# Reshaping a helical minibinder against a sigma-70 factor

The target is a sigma-70 family RNA polymerase sigma factor from Eubacteriales, possibly a single domain of it. The starting design is a 65-residue minibinder that lays two helices against it.

Target: MIELDIKNDYIAKARIYVEEEGNKVKRLDALKIDLDILKQDLEGRRARELTGNSTSRNIKGIDDLILSREYEIEVLENEIQDLENDKKRFENILNRLEDGPKAVIETRYIYNKRYNRIDTYEQIAEKLNMSEASVKRYDRWGLKEIAYIKYGMMAVKK

Starting design: SDEEAEAIEDAVDDLSERFFEAYLSLRDYIEENGLENDESEELLERIYEAFLEVLSKIDEALDAQ

Predicted complex (target, then binder):
């Protein structure tokens, strides 16, 4: 039986991948808030226009502003959709991991909720109630599996 | 020996953690201070690619044993 070992440079590639995908999840959450605010602002402007709170000589300028906001909403919705698609692909990969590695990768790269920040092994060990040594092993194991899923036999030592 | 190989693997993992801590901190500093441009992006890419080459060379050296 051939034991599969993962090349170190491909483990590094997997690490960057999960860093970037974790940041995308956090950005997605932030953009959804921005979209809600923008939509509420547009609804308020439309309500004021319907009640006659704008002067007649500014009606064309107000319509241009509303159209500009509608375009901004469309652009933002498209970016959100792209990030949702990326998140779905990332989650499908994570669902292939064993439970231990999956929990560590998710906690370290996604559930920390802070942009461009990952948890230390000590923080993860406390959150998951396991030793730091186990966290390190599960992190390495998870990254090796992700590397294999993404890069196949190219990542494997012979 | 298996003990020696495991110790080397642990050292490589530690090297990688130290690299990514520094690399990502540099990237974050560039972003937070508005220093993004074609030159800084190229520098980050070159640093990352150099590290990948180091890891590849380490793998080659270990396989030669």

On binder helix 1, E9, D13 and E17 form salt bridges with a basic target patch made of R15, R108, R140 and K144. Binder F20 rests on target A12, R15 and I16, while binder R27, D28 and E31 hydrogen-bond to the target loop around N116. From helix 2, binder Y48, L52, L55 and D59 cover the target helix running from N8 to I16.

All structures and outcomes here come from prediction, with no binding measured. Each step changes the binder and is compared with the best design so far.

## 1. E9→Q

E9→Q gives a predicted gain. The glutamate formed salt bridges with target R140 and K144; glutamine gives these up, stays against R140 and hydrogen-bonds to target N8. An amide can donate as well as accept hydrogen bonds, which may suit this spot better than a charge. Binder D28 also picks up a salt bridge with target R117. Q9 is carried forward.

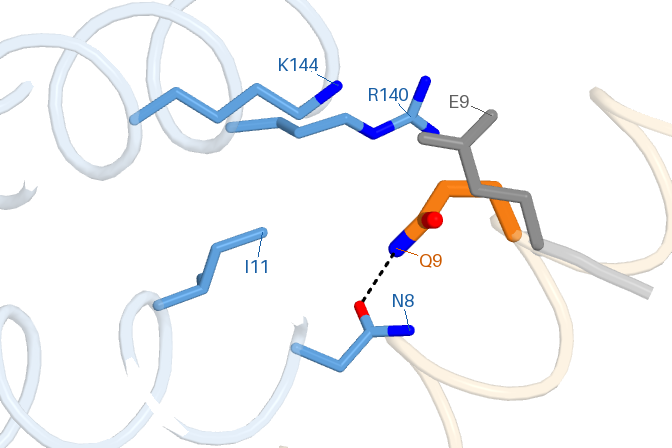
E9→Q near target N8, I11, R140 and K144, with the old side chain gray, the new one orange and target residues blue. These views use one predicted model apiece and draw its polar contacts as dashes; only those that persist from model to model count as bonds in the text.

## 2. F20→V

With F20→V, computed binding is about unchanged. Valine loses the ring's contact with target A12, keeps R15 and I16, and touches E19. Binder E17 and E21 add packing against target R15 and I118, respectively, perhaps offsetting the smaller side chain. F20 stays.

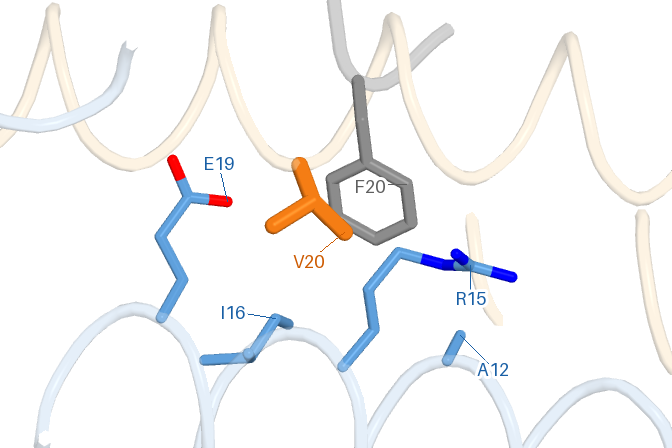
F20→V beside target A12, R15, I16 and E19.

## 3. Q9→A

The modelled interaction gets weaker with Q9→A. Alanine reaches neither target N8 nor R140. This suggests that glutamine contributes through its own contacts, and that removing the original charge is not the whole story. Q9 is retained.

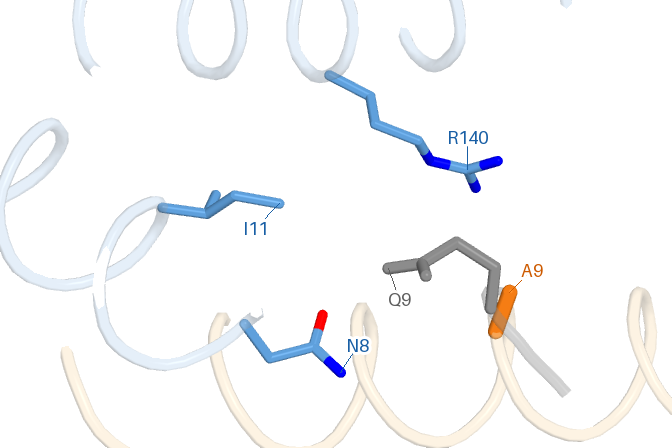
Q9→A with target N8, I11 and R140.

## 4. F20→H

F20→H brings a predicted loss. Histidine still lies on target A12 and R15 but loses I16, and binder D10 drops its salt bridge with target R140. A polar ring is probably a poorer cover for this greasy patch than either phenylalanine or valine.

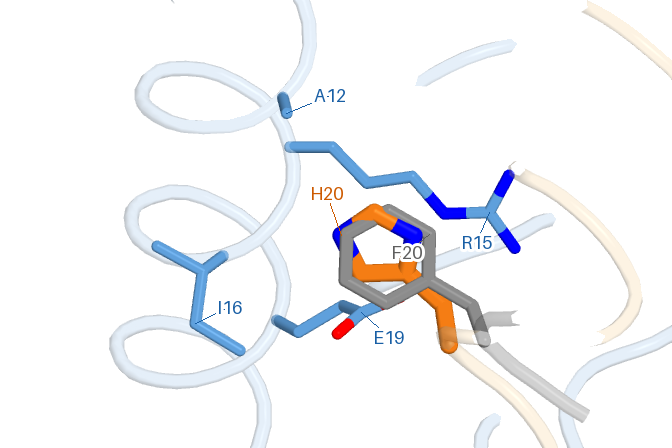
F20→H among target A12, R15, I16 and E19.

## 5. L55→H

Computed binding goes down sharply with L55→H. Histidine keeps leucine's contacts with target N8 and D9 and adds A12, but its neighbors shift: binder L52 leaves target D9, and binder F20 moves off target A12 toward E19, Y109 and I118. The rigid, polar ring seems to disturb how the binder sits, so L55 stays.

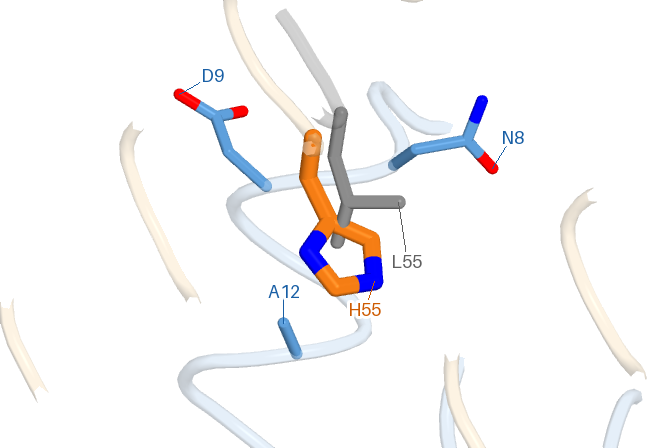
L55→H against target N8, D9 and A12.

## 6. F51→L

For F51→L, the predicted effect is negative. Both side chains only graze target A12, so direct contact explains little, although the bridge from binder D10 to target R140 disappears. The phenylalanine may help brace the binder's own helices, and it is kept.

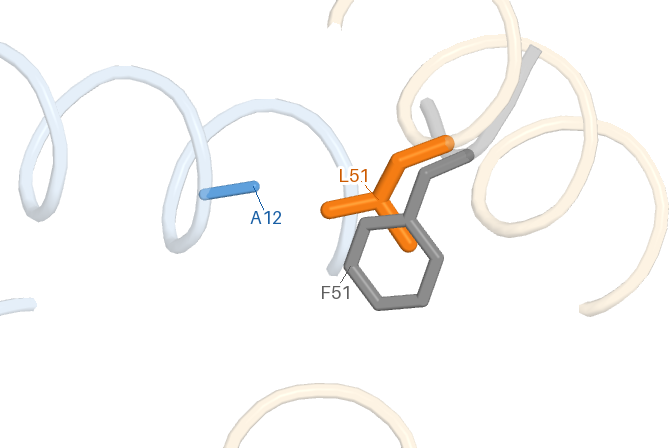
F51→L near target A12.

## 7. E31→D

E31→D scores level with the best design so far. The shorter acid loses the hydrogen bond to target N116, while binder L24 comes to rest against that residue. This peripheral bond looks dispensable, but the change is not adopted.

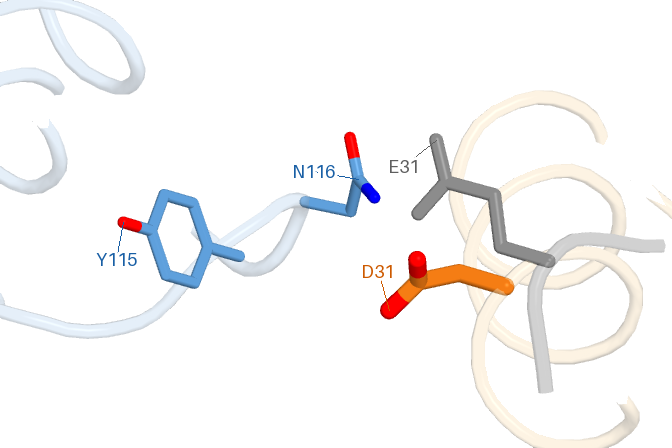
E31→D beside target Y115 and N116.

## 8. D13→Q + E17→T + F20→D + L52→H

D13→Q + E17→T + F20→D + L52→H produces a large predicted loss, and the binder can no longer be placed reliably. The set removes acids that paired with target R140, R15 and R108, and puts polar groups where hydrophobic ones covered target A12, I16 and K13. Any of these could hurt, and their effects cannot be separated.

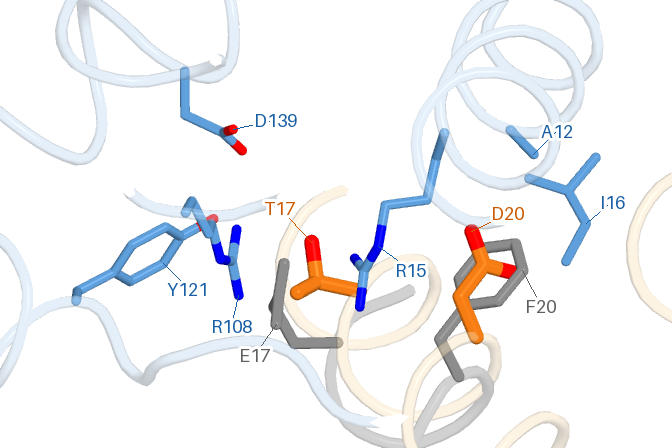
E17→T and F20→D, laid onto the earlier design's pose, with target A12, R15, I16, R108, Y121 and D139.

## 9. F20→W + L52→N + L55→R + S56→N

The modelled interaction gets much weaker with F20→W + L52→N + L55→R + S56→N. No trustworthy arrangement emerges, so there are no new contacts to read. Both leucines lying on target N8, D9 and K13 turn polar while binder position 20 grows bulkier, which plausibly spoils the fit along that target helix. No single change can be blamed.

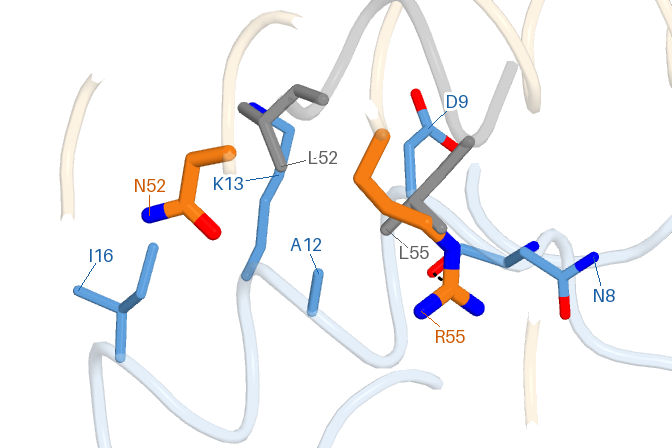
L55→R and L52→N with target N8, D9, A12, K13 and I16.

## 10. D14→N

The predicted effect of D14→N is neutral. Aspartate merely brushed target K136, and asparagine has no lasting contact, so this charge appears to matter little. D14 remains.

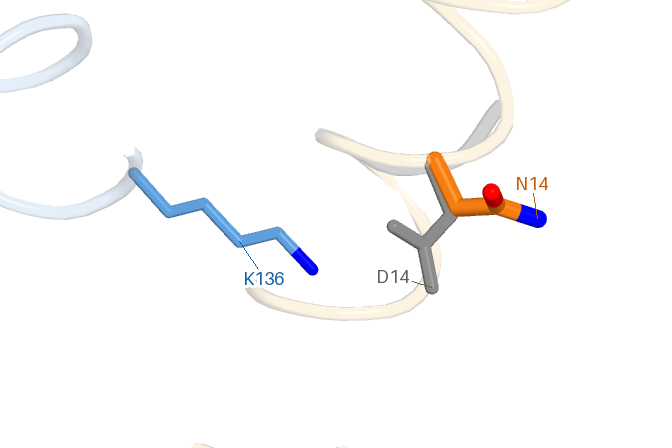
D14→N near target K136.

## 11. E17→D

Computed binding goes up with E17→D. Aspartate keeps the salt bridges to target R15 and R108 and the hydrogen bond to Y121. Being one carbon shorter, it stops packing against Y121 and no longer sits close to the target's acidic D139. Relief of that repulsion is the likely benefit, even though binder D28 loses its bridge to target R117. D17 joins Q9 in the best design so far.

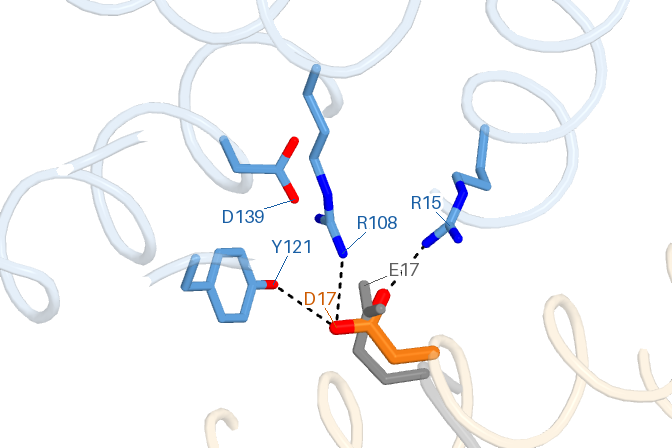
E17→D among target R15, R108, Y121 and D139.

## 12. S56→A

S56→A leaves the modelled interaction much as it was. Either residue just skims target D9, so the hydroxyl seems to contribute little. Serine is kept.

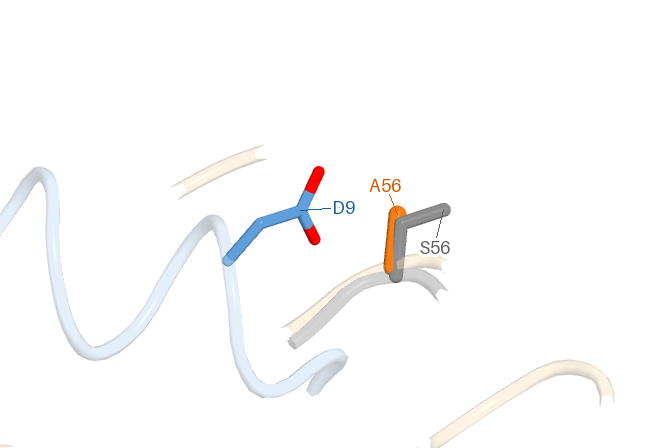
S56→A next to target D9.

## 13. F20→V

F20→V, now made alongside D17, scores far below the best design so far. Valine touches the same target residues as the ring did, A12, R15 and I16, but salt bridges are lost from binder D17 to target R108 and from binder E6 to target R140.

The same change was neutral in step 2, when the binder had E17. Perhaps the longer glutamate could accommodate a shift in seating, whereas aspartate needs phenylalanine to hold it in register. F20 stays.

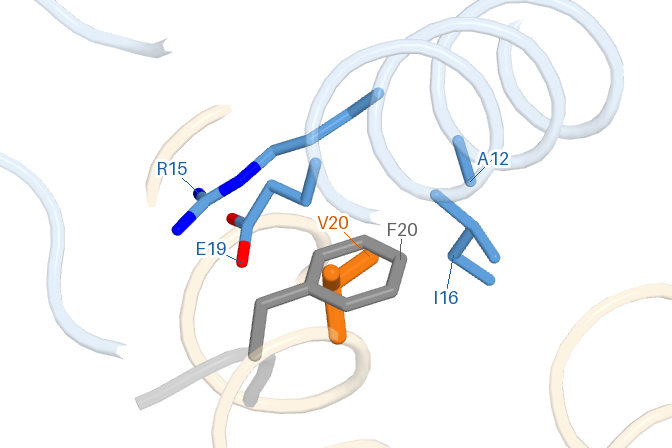
F20→V with target A12, R15, I16 and E19.

## 14. D10→Y + D13→W + L52→H + D59→N

For D10→Y + D13→W + L52→H + D59→N, the predicted effect is strongly negative, with the binder's position left uncertain. Bulky aromatics replace aspartates that paired with target R140, binder position 59 loses the charge that engaged target K157, and the leucine on target D9 and K13 turns polar. Lost charge pairing is a plausible cause, but the changes are not tested apart.

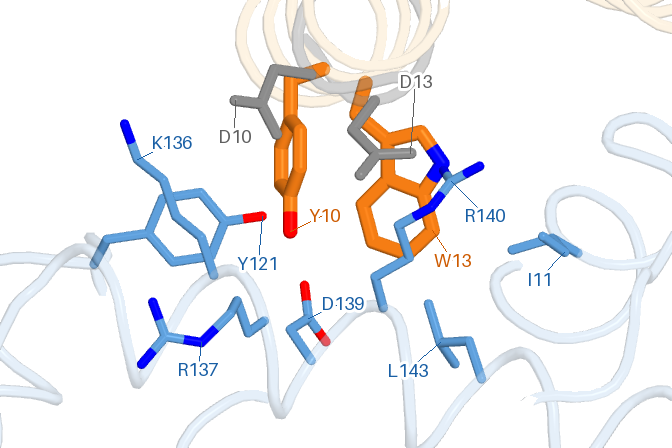
D13→W and D10→Y near target I11, Y121, K136, R137, D139, R140 and L143.

## 15. E21→A

Computed binding holds steady with E21→A. Neither side chain makes a persistent contact with the target in this design, which fits the lack of effect. E21 is retained.

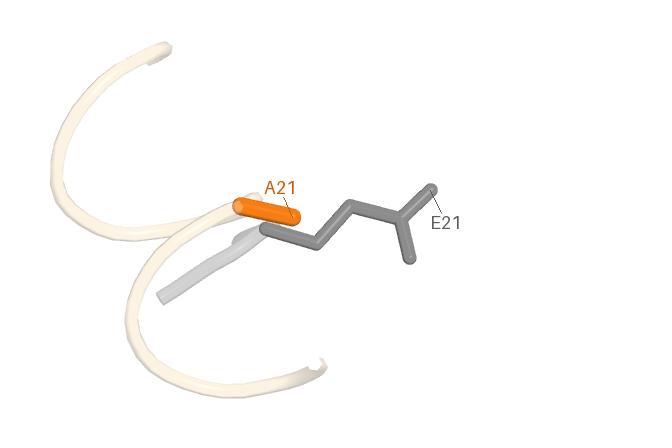
E21→A, with no target residue close enough to be drawn.

## 16. A5→L + S16→D + L24→F + L62→I

A5→L + S16→D + L24→F + L62→I yields a predicted gain. Where binder L24 touched only target E19, phenylalanine spreads across I16, E19, E20 and N116. Binder D16 lightly touches target I11, A12 and R15, binder I62 grazes target N8, and binder L5 stays clear.

Elsewhere, binder E21 forms a salt bridge with target R117 and binder Y23 settles on target I16, while binder D17 loses its hydrogen bond to target Y121. The broader packing of F24 is an appealing explanation, but the credit belongs to the set. All four changes are carried forward.

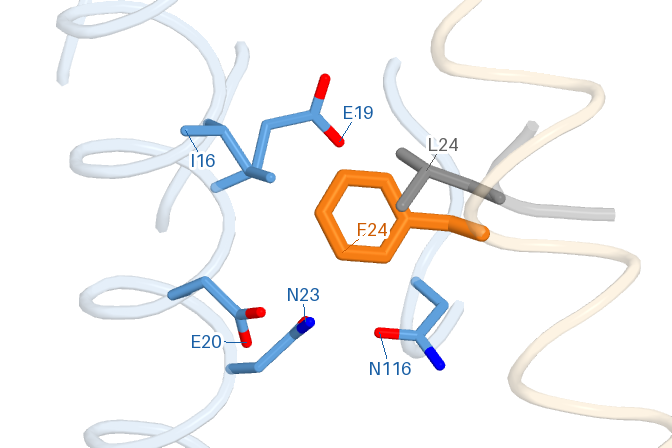
L24→F against target I16, E19, E20, N23 and N116.

## 17. Q9→R

Q9→R causes a large predicted loss, leaving no dependable model of the complex. Glutamine bonded to target N8 and lay against R140. Arginine would bring a long, positive side chain up to that same R140, so repulsion and crowding are likely culprits. Q9 stays.

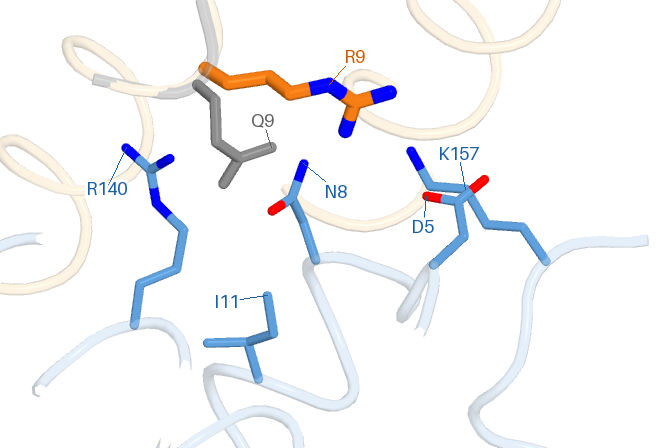
Q9→R, laid onto the earlier design's pose, with target D5, N8, I11, R140 and K157.

## 18. E6→K

With E6→K, the modelled interaction gets far weaker. The salt bridge to target R140 goes, and lysine finds no stable partner. Binder Q9 and D10 also lose hold of R140, which now pairs with binder D16 and packs against binder D13. The charge reversal seems to reorganize the whole network around this arginine, and E6 is kept.

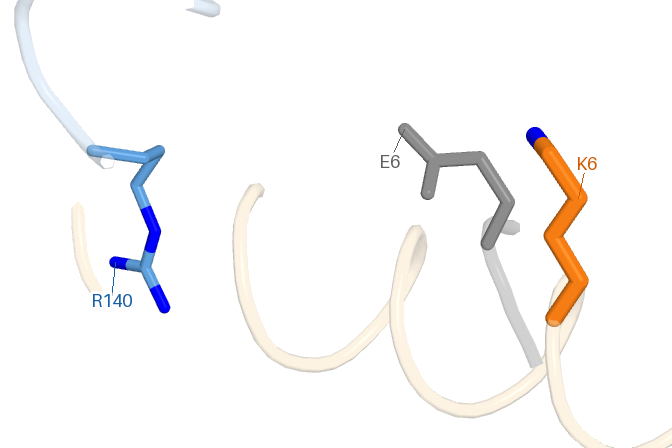
E6→K near target R140.

## 19. D17→E + F20→L + F51→W + L55→F

Computed binding goes down steeply with D17→E + F20→L + F51→W + L55→F. Binder E17 regains target Y121, but is again close to D139 and lacks the bridge to R15, which binder D16 takes up. Binder L20 loses target A12, while the larger W51 and F55 both press on it. The added bulk may unseat helix 1, though no change is isolated here. Step 11 does suggest that going back to glutamate is unhelpful.

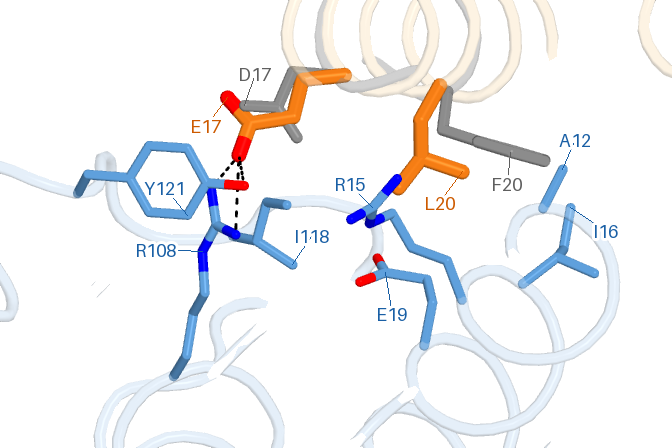
D17→E and F20→L with target A12, R15, I16, E19, R108, I118 and Y121.

## What the predictions favor for this target

The best design overall comes from step 16 and carries A5→L + E9→Q + S16→D + E17→D + L24→F + L62→I. Its predicted binding is far stronger than that of the start, and its interface is modelled with confidence.

Final design: SDEELEAIQDAVDDLDDRFFEAYFSLRDYIEENGLENDESEELLERIYEAFLEVLSKIDEAIDAQ

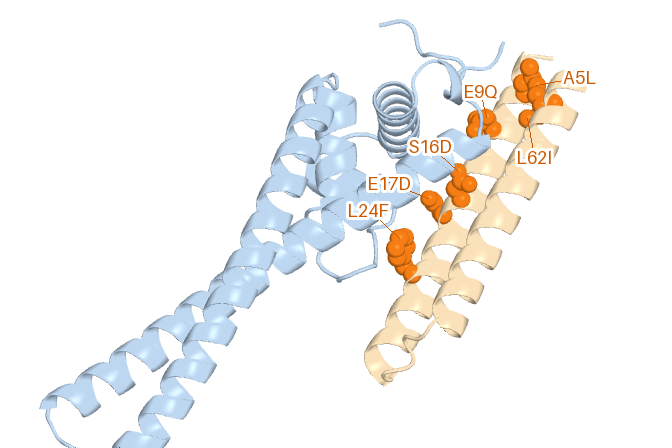
The final complex, with the target pale blue, the binder pale orange and side chains that differ from the start as orange spheres.

The predictions favor acids facing the target's arginines. Binder E6, D10 and D13 surround target R140, and a short aspartate at binder position 17 pairs with target R15 and R108 while keeping away from D139. Binder position 9 does best with glutamine, which reaches target N8 and R140.

Beside this charged patch, the favored surface is hydrophobic. Binder F20 covers target A12, R15 and I16, with binder Y23, F24 and Y48 also gathering around I16, although F24 was tested only as part of a set. Binder L52 and L55 lie on target N8, D9 and K13, with F51 best kept beside them and D59 bonding to target N8 and K157. Binder positions 14, 31 and 56 tolerate the mild changes tried. So does 21, but that test precedes its bridge to target R117.

The things to avoid are positive charge near target R140, alanine at binder position 9, histidine at 20 or 55, and valine at 20 once 17 is aspartate. A tolerated change is worth rechecking whenever a neighbor changes.